Mutating a helical minibinder against an HPt domain-containing protein

The target is an HPt domain-containing protein from Planctomycetia: MGERGKGATKAQQECEMSIQSISKPLYSELGDDPDLAEIVEMFVDEMPDRIESMLNCVDKNDWEGLGRIAHQLKGAAGSYGFGQITPYAAQLEHDCRSQAGDQAMIASCRELAGICRRIRSGAPS

The starting binder is: QKFTKRSRFRIVLRAILMINDIFDELEKKVGDDEELKSELEELKRKVQIKVAREILEILKKINEQQ

Predicted structure:
Amino acid sequence: MGERGKGATKAQQECEMSIQSISKPLYSELGDDPDLAEIVEMFVDEMPDRIESMLNCVDKNDWEGLGRIAHQLKGAAGSYGFGQITPYAAQLEHDCRSQAGDQAMIASCRELAGICRRIRSGAPS
Amino acid sequence: QKFTKRSRFRIVLRAILMINDIFDELEKKVGDDEELKSELEELKRKVQIKVAREILEILKKINEQQ
Repeated sequence: MGERGKGATKAQQECEMSIQSISKPLYSELGDDPDLAEIVEMFVDEMPDRIESMLNCVDKNDWEGLGRIAHQLKGAAGSYGFGQITPYAAQLEHDCRSQAGDQAMIASCRELAGICRRIRSGAPS
Repeated sequence: QKFTKRSRFRIVLRAILMINDIFDELEKKVGDDEELKSELEELKRKVQIKVAREILEILKKINEQQ
């Protein structure tokens, strides 16, 4: 009976929220420029490790390290054509610099990691 | 010395970040001049792309020389 008995509706809502967050891939604003394709691919390929590093900083309460990663992403994302990441990185960096409190820094980190998971190399289609 | 894909990326990223810091200082001096701000952003992007491309090219040549 419970939620599992009605799981289709609740599971459908959770799936829709997850799909909406995950199914919006971000491609580089540099497009398919062959001169820049390697740089974009390297940035995308290294992003999972960057995300893991951010989450590891949170796990260890290493707010200075988290702020350093945010600063790097803020400075680099636009150069690789992912300028949509920049405001999220800026928010996390600001929160870490201002020592905004653990919950604020964690929330900003989750937002940044979320958009970072969406990047893709190549071009749409 | 061989440079892995990861180490080449990190060298390029460091260069991009250094260029960002330099241009951030310049942008502070521009004030409210929107045209000059736009020119600085375009120059920064061009410089970063060229530096990244040249560094990658050199690192690949070093790897090939062994």

All structures and effects described here are computed predictions, and none has been checked by experiment.

The first step combines R6W in the binder's first helix with R45I in its second, and the variant's affinity is estimated to be higher than that of the starting design. The start has no reliable docked arrangement, whereas now W6 rests on the target's M42 and I45 on its G78. Nonpolar side chains plausibly suit these surfaces better than arginine, though the two contributions cannot be separated. The double mutant becomes the baseline, the design that subsequent mutations are made on and compared with.

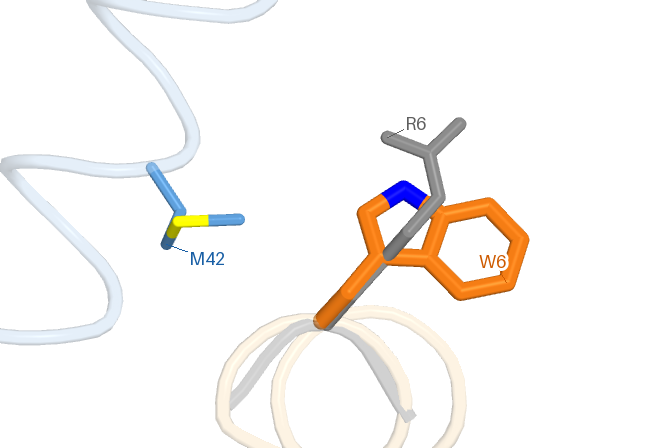
R6W near the target's M42, with the old binder laid onto the new pose, the old side chain gray, the new one orange and target residues blue. Here and below, any dashes link polar atoms that lie close in one sampled model; the description keeps to bonds found in a majority of the models.

Next comes L13H in the first helix, which the model suggests leaves affinity much higher than before. Leucine lies against the target's Y80; histidine keeps that packing and adds a hydrogen bond to it. A compact ring with polar nitrogens seems well matched to tyrosine, which offers both a flat face and a hydroxyl. In the second helix, I49 settles against the target's S79, while Q48 loses its hydrogen bond to that serine. H13 joins the baseline.

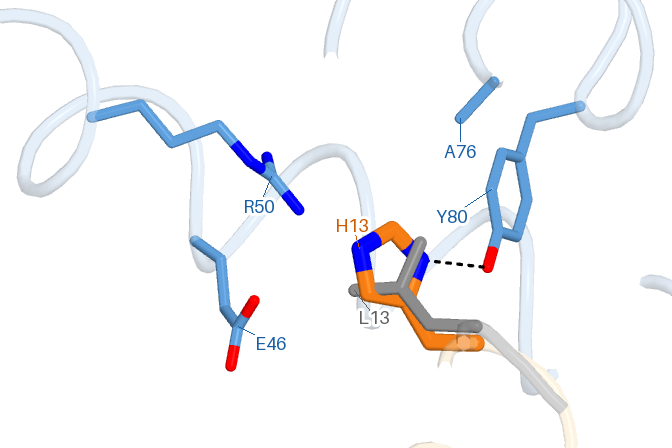
L13H with the target's E46, R50, A76 and Y80.

For L17F in the first helix with L56Q in the second, the predicted outcome for target engagement is a large loss. F17 keeps leucine's contact with the target's Q72 and also reaches A76, while Q56 stays on I39 and hydrogen bonds to the backbone of D35. The added contacts do not explain the drop. The ring may be too bulky, or the amide a poor neighbor for isoleucine, and neither is kept.

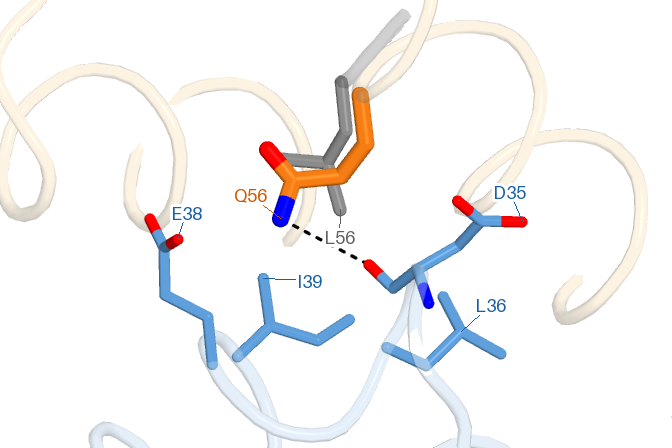
L56Q with the target's D35, L36, E38 and I39.

With D24S, in the first helix, and L56R, affinity is estimated to fall below the baseline's. Serine gives up aspartate's hydrogen bond to the target's H71 and only grazes it, although the binder's D21 picks up a bond there. R56 leaves I39 for D35, forming a salt bridge and a backbone hydrogen bond. Exposed polar contacts may be poor compensation for nonpolar packing, but either mutation could be responsible. The baseline stands.

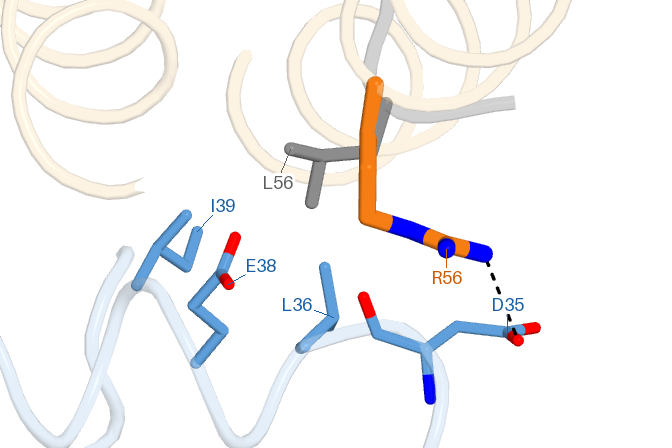
L56R with the target's D35, L36, E38 and I39.

The model suggests that H13W with Q48F leaves affinity much lower. Tryptophan spreads over the target's F43, R50, A76 and Y80 but lacks histidine's hydrogen bond to Y80. F48 packs against I39, S79 and Y80, and cannot make glutamine's bond to the G75 backbone, which the binder's K44 now makes. Meanwhile the binder's F9 comes off I39 and its I49 off S79, so the larger rings may be displacing their neighbors. Both are discarded.

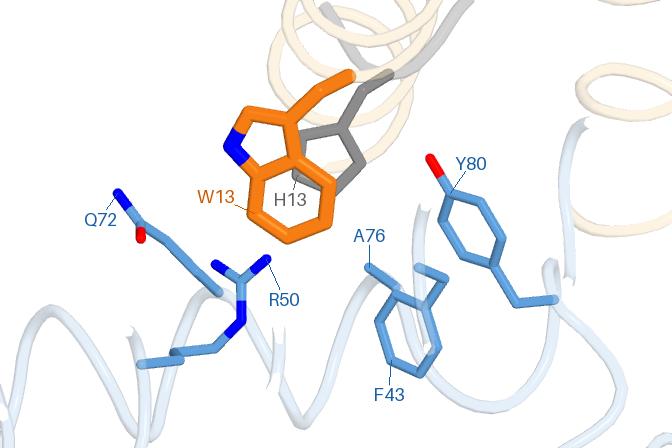
H13W with the target's F43, R50, Q72, A76 and Y80.

L56Y on its own gives a predicted loss in engagement. Tyrosine retains the contact with the target's I39, and both packs against and hydrogen bonds to E38. In the first helix, however, the binder's K5 loses its salt bridge to E41. One reading is that the longer ring disturbs this acidic edge of the site, where leucine fits without trouble. L56 stays.

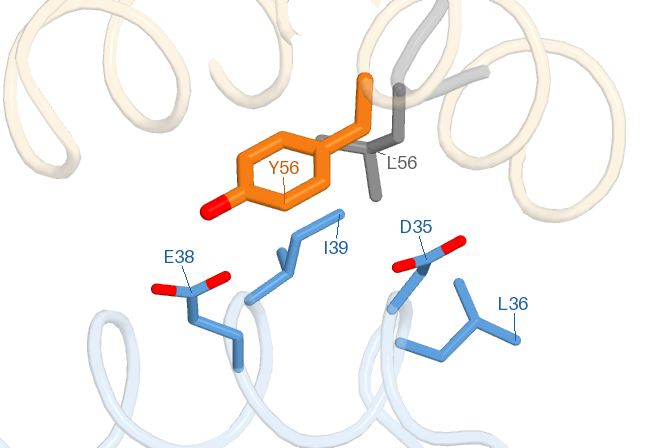
L56Y with the target's D35, L36, E38 and I39.

The L17A variant's affinity is estimated to be lower than the baseline's. Leucine leans on the target's Q72, whereas alanine makes no persistent contact. With nothing else mutated, this suggests that covering the glutamine side chain is worthwhile, even though the partner is polar. L17 is retained.

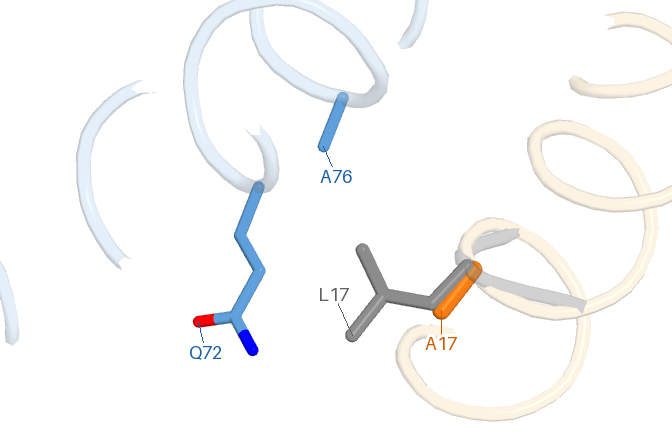
L17A with the target's Q72 and A76.

F9W in the first helix with A52R in the second leaves modelled affinity far lower. F9 sits among the target's I39, M42, F43, E46 and Y80, and tryptophan keeps these contacts except F43. A52 only brushes L36 and I39; arginine presses on both, reaches L30 and hydrogen bonds to the S79 backbone. New hydrogen bonds appear to H71 and S79, but the binder's V12 leaves I39, I49 leaves S79, and R53 loses its salt bridge to D35. Crowding is a reasonable guess, and the pair is dropped.

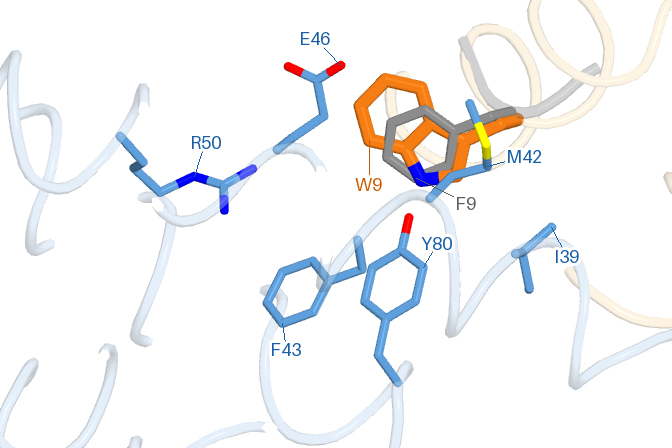
F9W with the target's I39, M42, F43, E46, R50 and Y80.

The combination of F9L, I45V and L56I brings a large predicted loss. V45 still touches the target's G78 and I56 still touches I39, but L9 holds on to M42 alone. Position 9 is the natural suspect, since leucine cannot span the patch as a ring does, although this step does not isolate it. The baseline is unchanged.

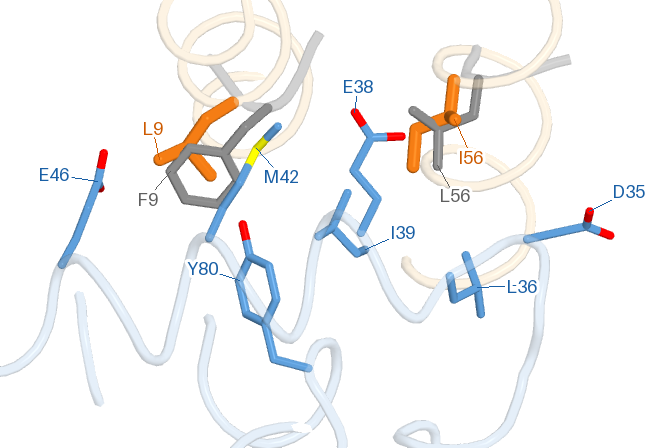
F9L and L56I with the target's D35, L36, E38, I39, M42, E46 and Y80.

With F9Q, H13Y and L17N together, estimated affinity is far below the baseline's. The binder no longer has a dependable placement, so there are no new contacts to read. The mutations replace the phenyl ring on the target's hydrophobic patch, the histidine at Y80 and the leucine at Q72, probably altering too much of the first helix's binding face. None is kept.

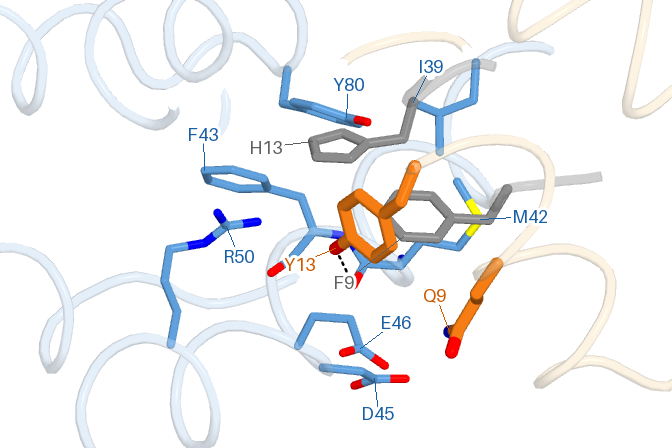
F9Q and H13Y with the target's I39, M42, F43, E46, R50 and Y80.

The model suggests that K5Y with L17V leaves affinity much lower. K5 lies along the target's E38 and M42 and pairs its charge with E41; tyrosine keeps only M42. Valine, like alanine earlier, has no lasting contact with Q72. The binder's Q48 regains a hydrogen bond to S79, but that apparently cannot offset the lost charge pair and packing. Both mutations are set aside.

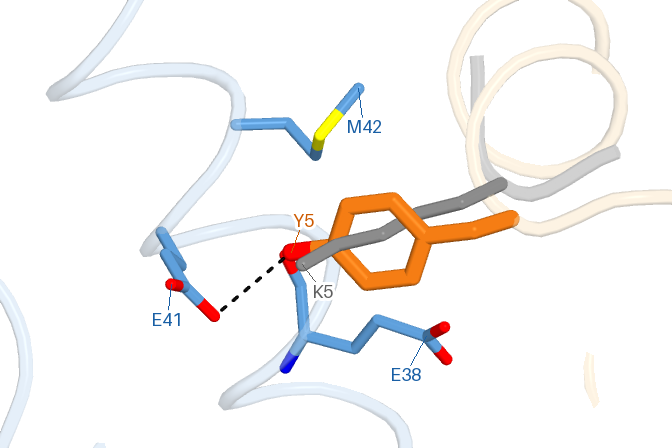
K5Y with the target's E38, E41 and M42.

For K5R, H13Q and I16S, all in the first helix, the predicted outcome is a large loss. Arginine preserves lysine's packing and moves the salt bridge from the target's E41 to E38. Q13 abandons Y80 for a hydrogen bond to R50. Isoleucine at 16 covers A76, S79 and Y80, whereas serine only hydrogen bonds to S79, and the binder's V12 also comes off I39. Stripping the packing around Y80 is the likeliest cost, despite new contacts near H71, K74 and G75. The baseline holds.

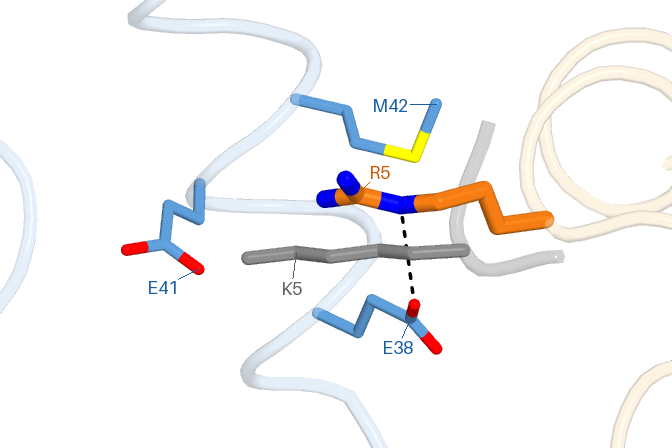
K5R with the target's E38, E41 and M42.

The F9N variant's affinity is estimated to be far lower than the baseline's. Asparagine touches the target's M42 and hydrogen bonds to E46, but gives up I39, F43 and Y80, and the binder's W6 slips off M42. As a single mutation, this is direct support for F9 as an anchor: a small amide seems unable to replace a ring on this largely nonpolar patch. F9 remains.

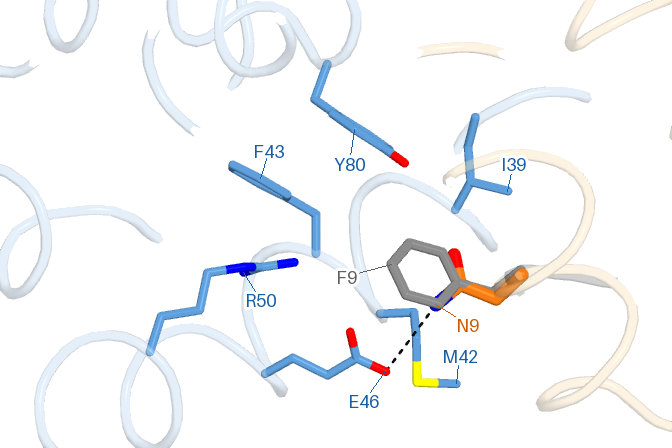
F9N with the target's I39, M42, F43, E46, R50 and Y80.

W6K and N20A in the first helix, with K60Y in the second, leave modelled affinity higher than before. W6 by now touches the target's M42 and E46, and lysine keeps M42, so tryptophan appears dispensable here. Alanine sits against G75 as asparagine did. K60 has no stable partner, whereas Y60 packs on E38 and hydrogen bonds to it. The binder's D24 trades its bond to H71 for a salt bridge with K74, and D21 takes over H71, though R10 comes close to the target's like-charged R50. The gain cannot be assigned to any one mutation, and all three enter the baseline.

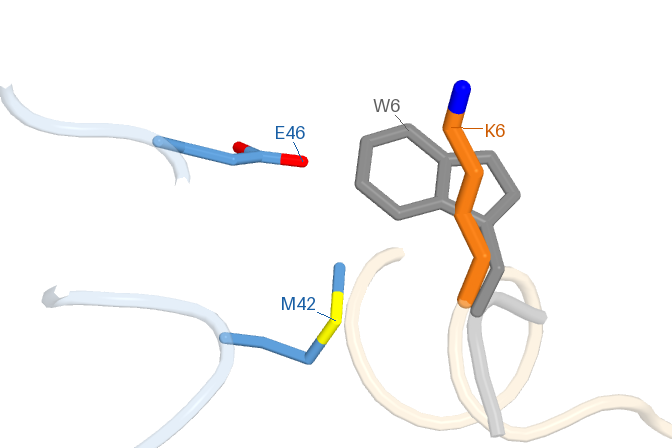
W6K with the target's M42 and E46.

For F9Y, the predicted outcome is essentially no change. Tyrosine keeps all of phenylalanine's packing and adds a hydrogen bond to the target's R50, while the binder's R10 is no longer close to that arginine. The shared ring seems to be what matters, with the new bond perhaps only repaying the cost of taking the hydroxyl out of water. The baseline keeps F9.

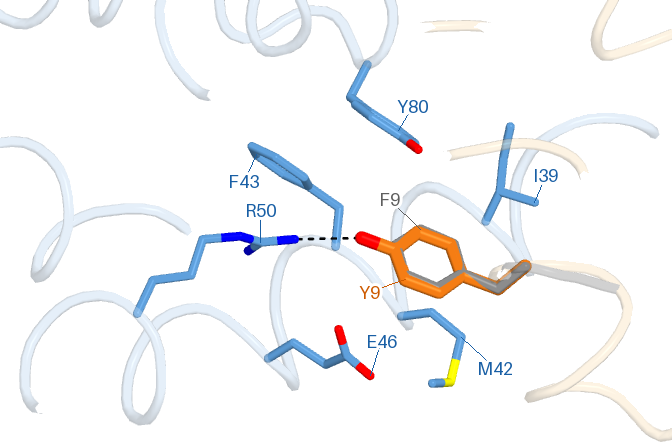
F9Y with the target's I39, M42, F43, E46, R50 and Y80.

With Q48M, affinity is estimated to be lower than the baseline's. Methionine still packs on the target's S79 but cannot reproduce glutamine's hydrogen bond to the G75 backbone. Relief of the R10 approach to R50 does not make up the difference. Phenylalanine also lacked this bond, which suggests that the amide is useful here, and Q48 stays.

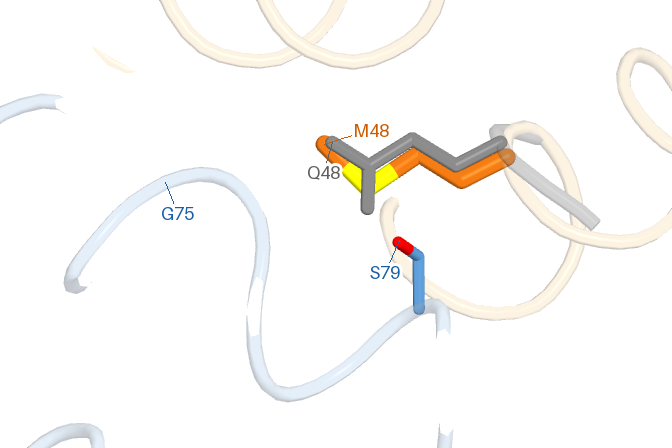
Q48M with the target's G75 and S79.

The best design carries R6K, L13H, N20A, R45I and K60Y. It has a confidently modelled interface and is predicted to bind far better than the start. Its sequence is: QKFTKKSRFRIVHRAILMIADIFDELEKKVGDDEELKSELEELKIKVQIKVAREILEILYKINEQQ

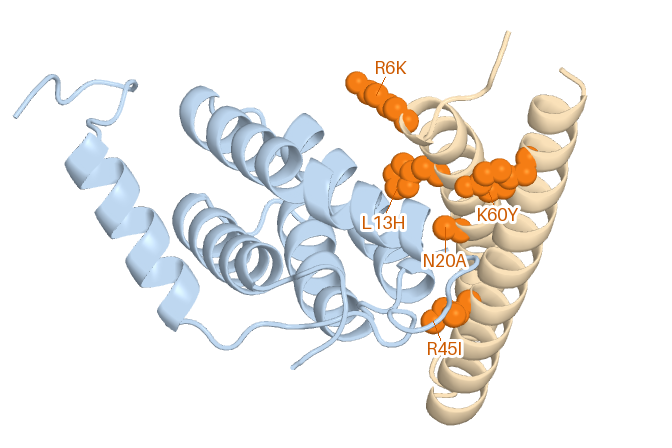
The final complex, with the target pale blue, the binder pale orange and side chains that differ from the start as orange spheres.

The predictions favor a binder that anchors its first helix on the target's I39, M42, F43 and Y80. That calls for phenylalanine or tyrosine at binder position 9 and histidine at 13, both packing on and hydrogen bonding to Y80. I16 covers A76 and S79 alongside them, though it is never mutated alone, and position 17 needs leucine's reach to Q72. On the second helix, the predictions favor glutamine at 48 for the G75 backbone and leucine at 56 against I39. I45 on G78, A20 on G75 and Y60 on E38 belong to favorable combinations, with their individual value unresolved.

Around this core, the best design matches the target's charges, with K5, R8, R10 and R53 facing E41, E38, E46 and the D33/D35 loop, and D24 facing K74. The changes to avoid are those that trade core packing for a small polar side chain, shorten position 17 or remove the amide at 48. Extra bulk also deserves caution, since the variants with tryptophan at 9 or 13, or tyrosine at 56, gain some contacts while losing others and are all predicted to bind less well.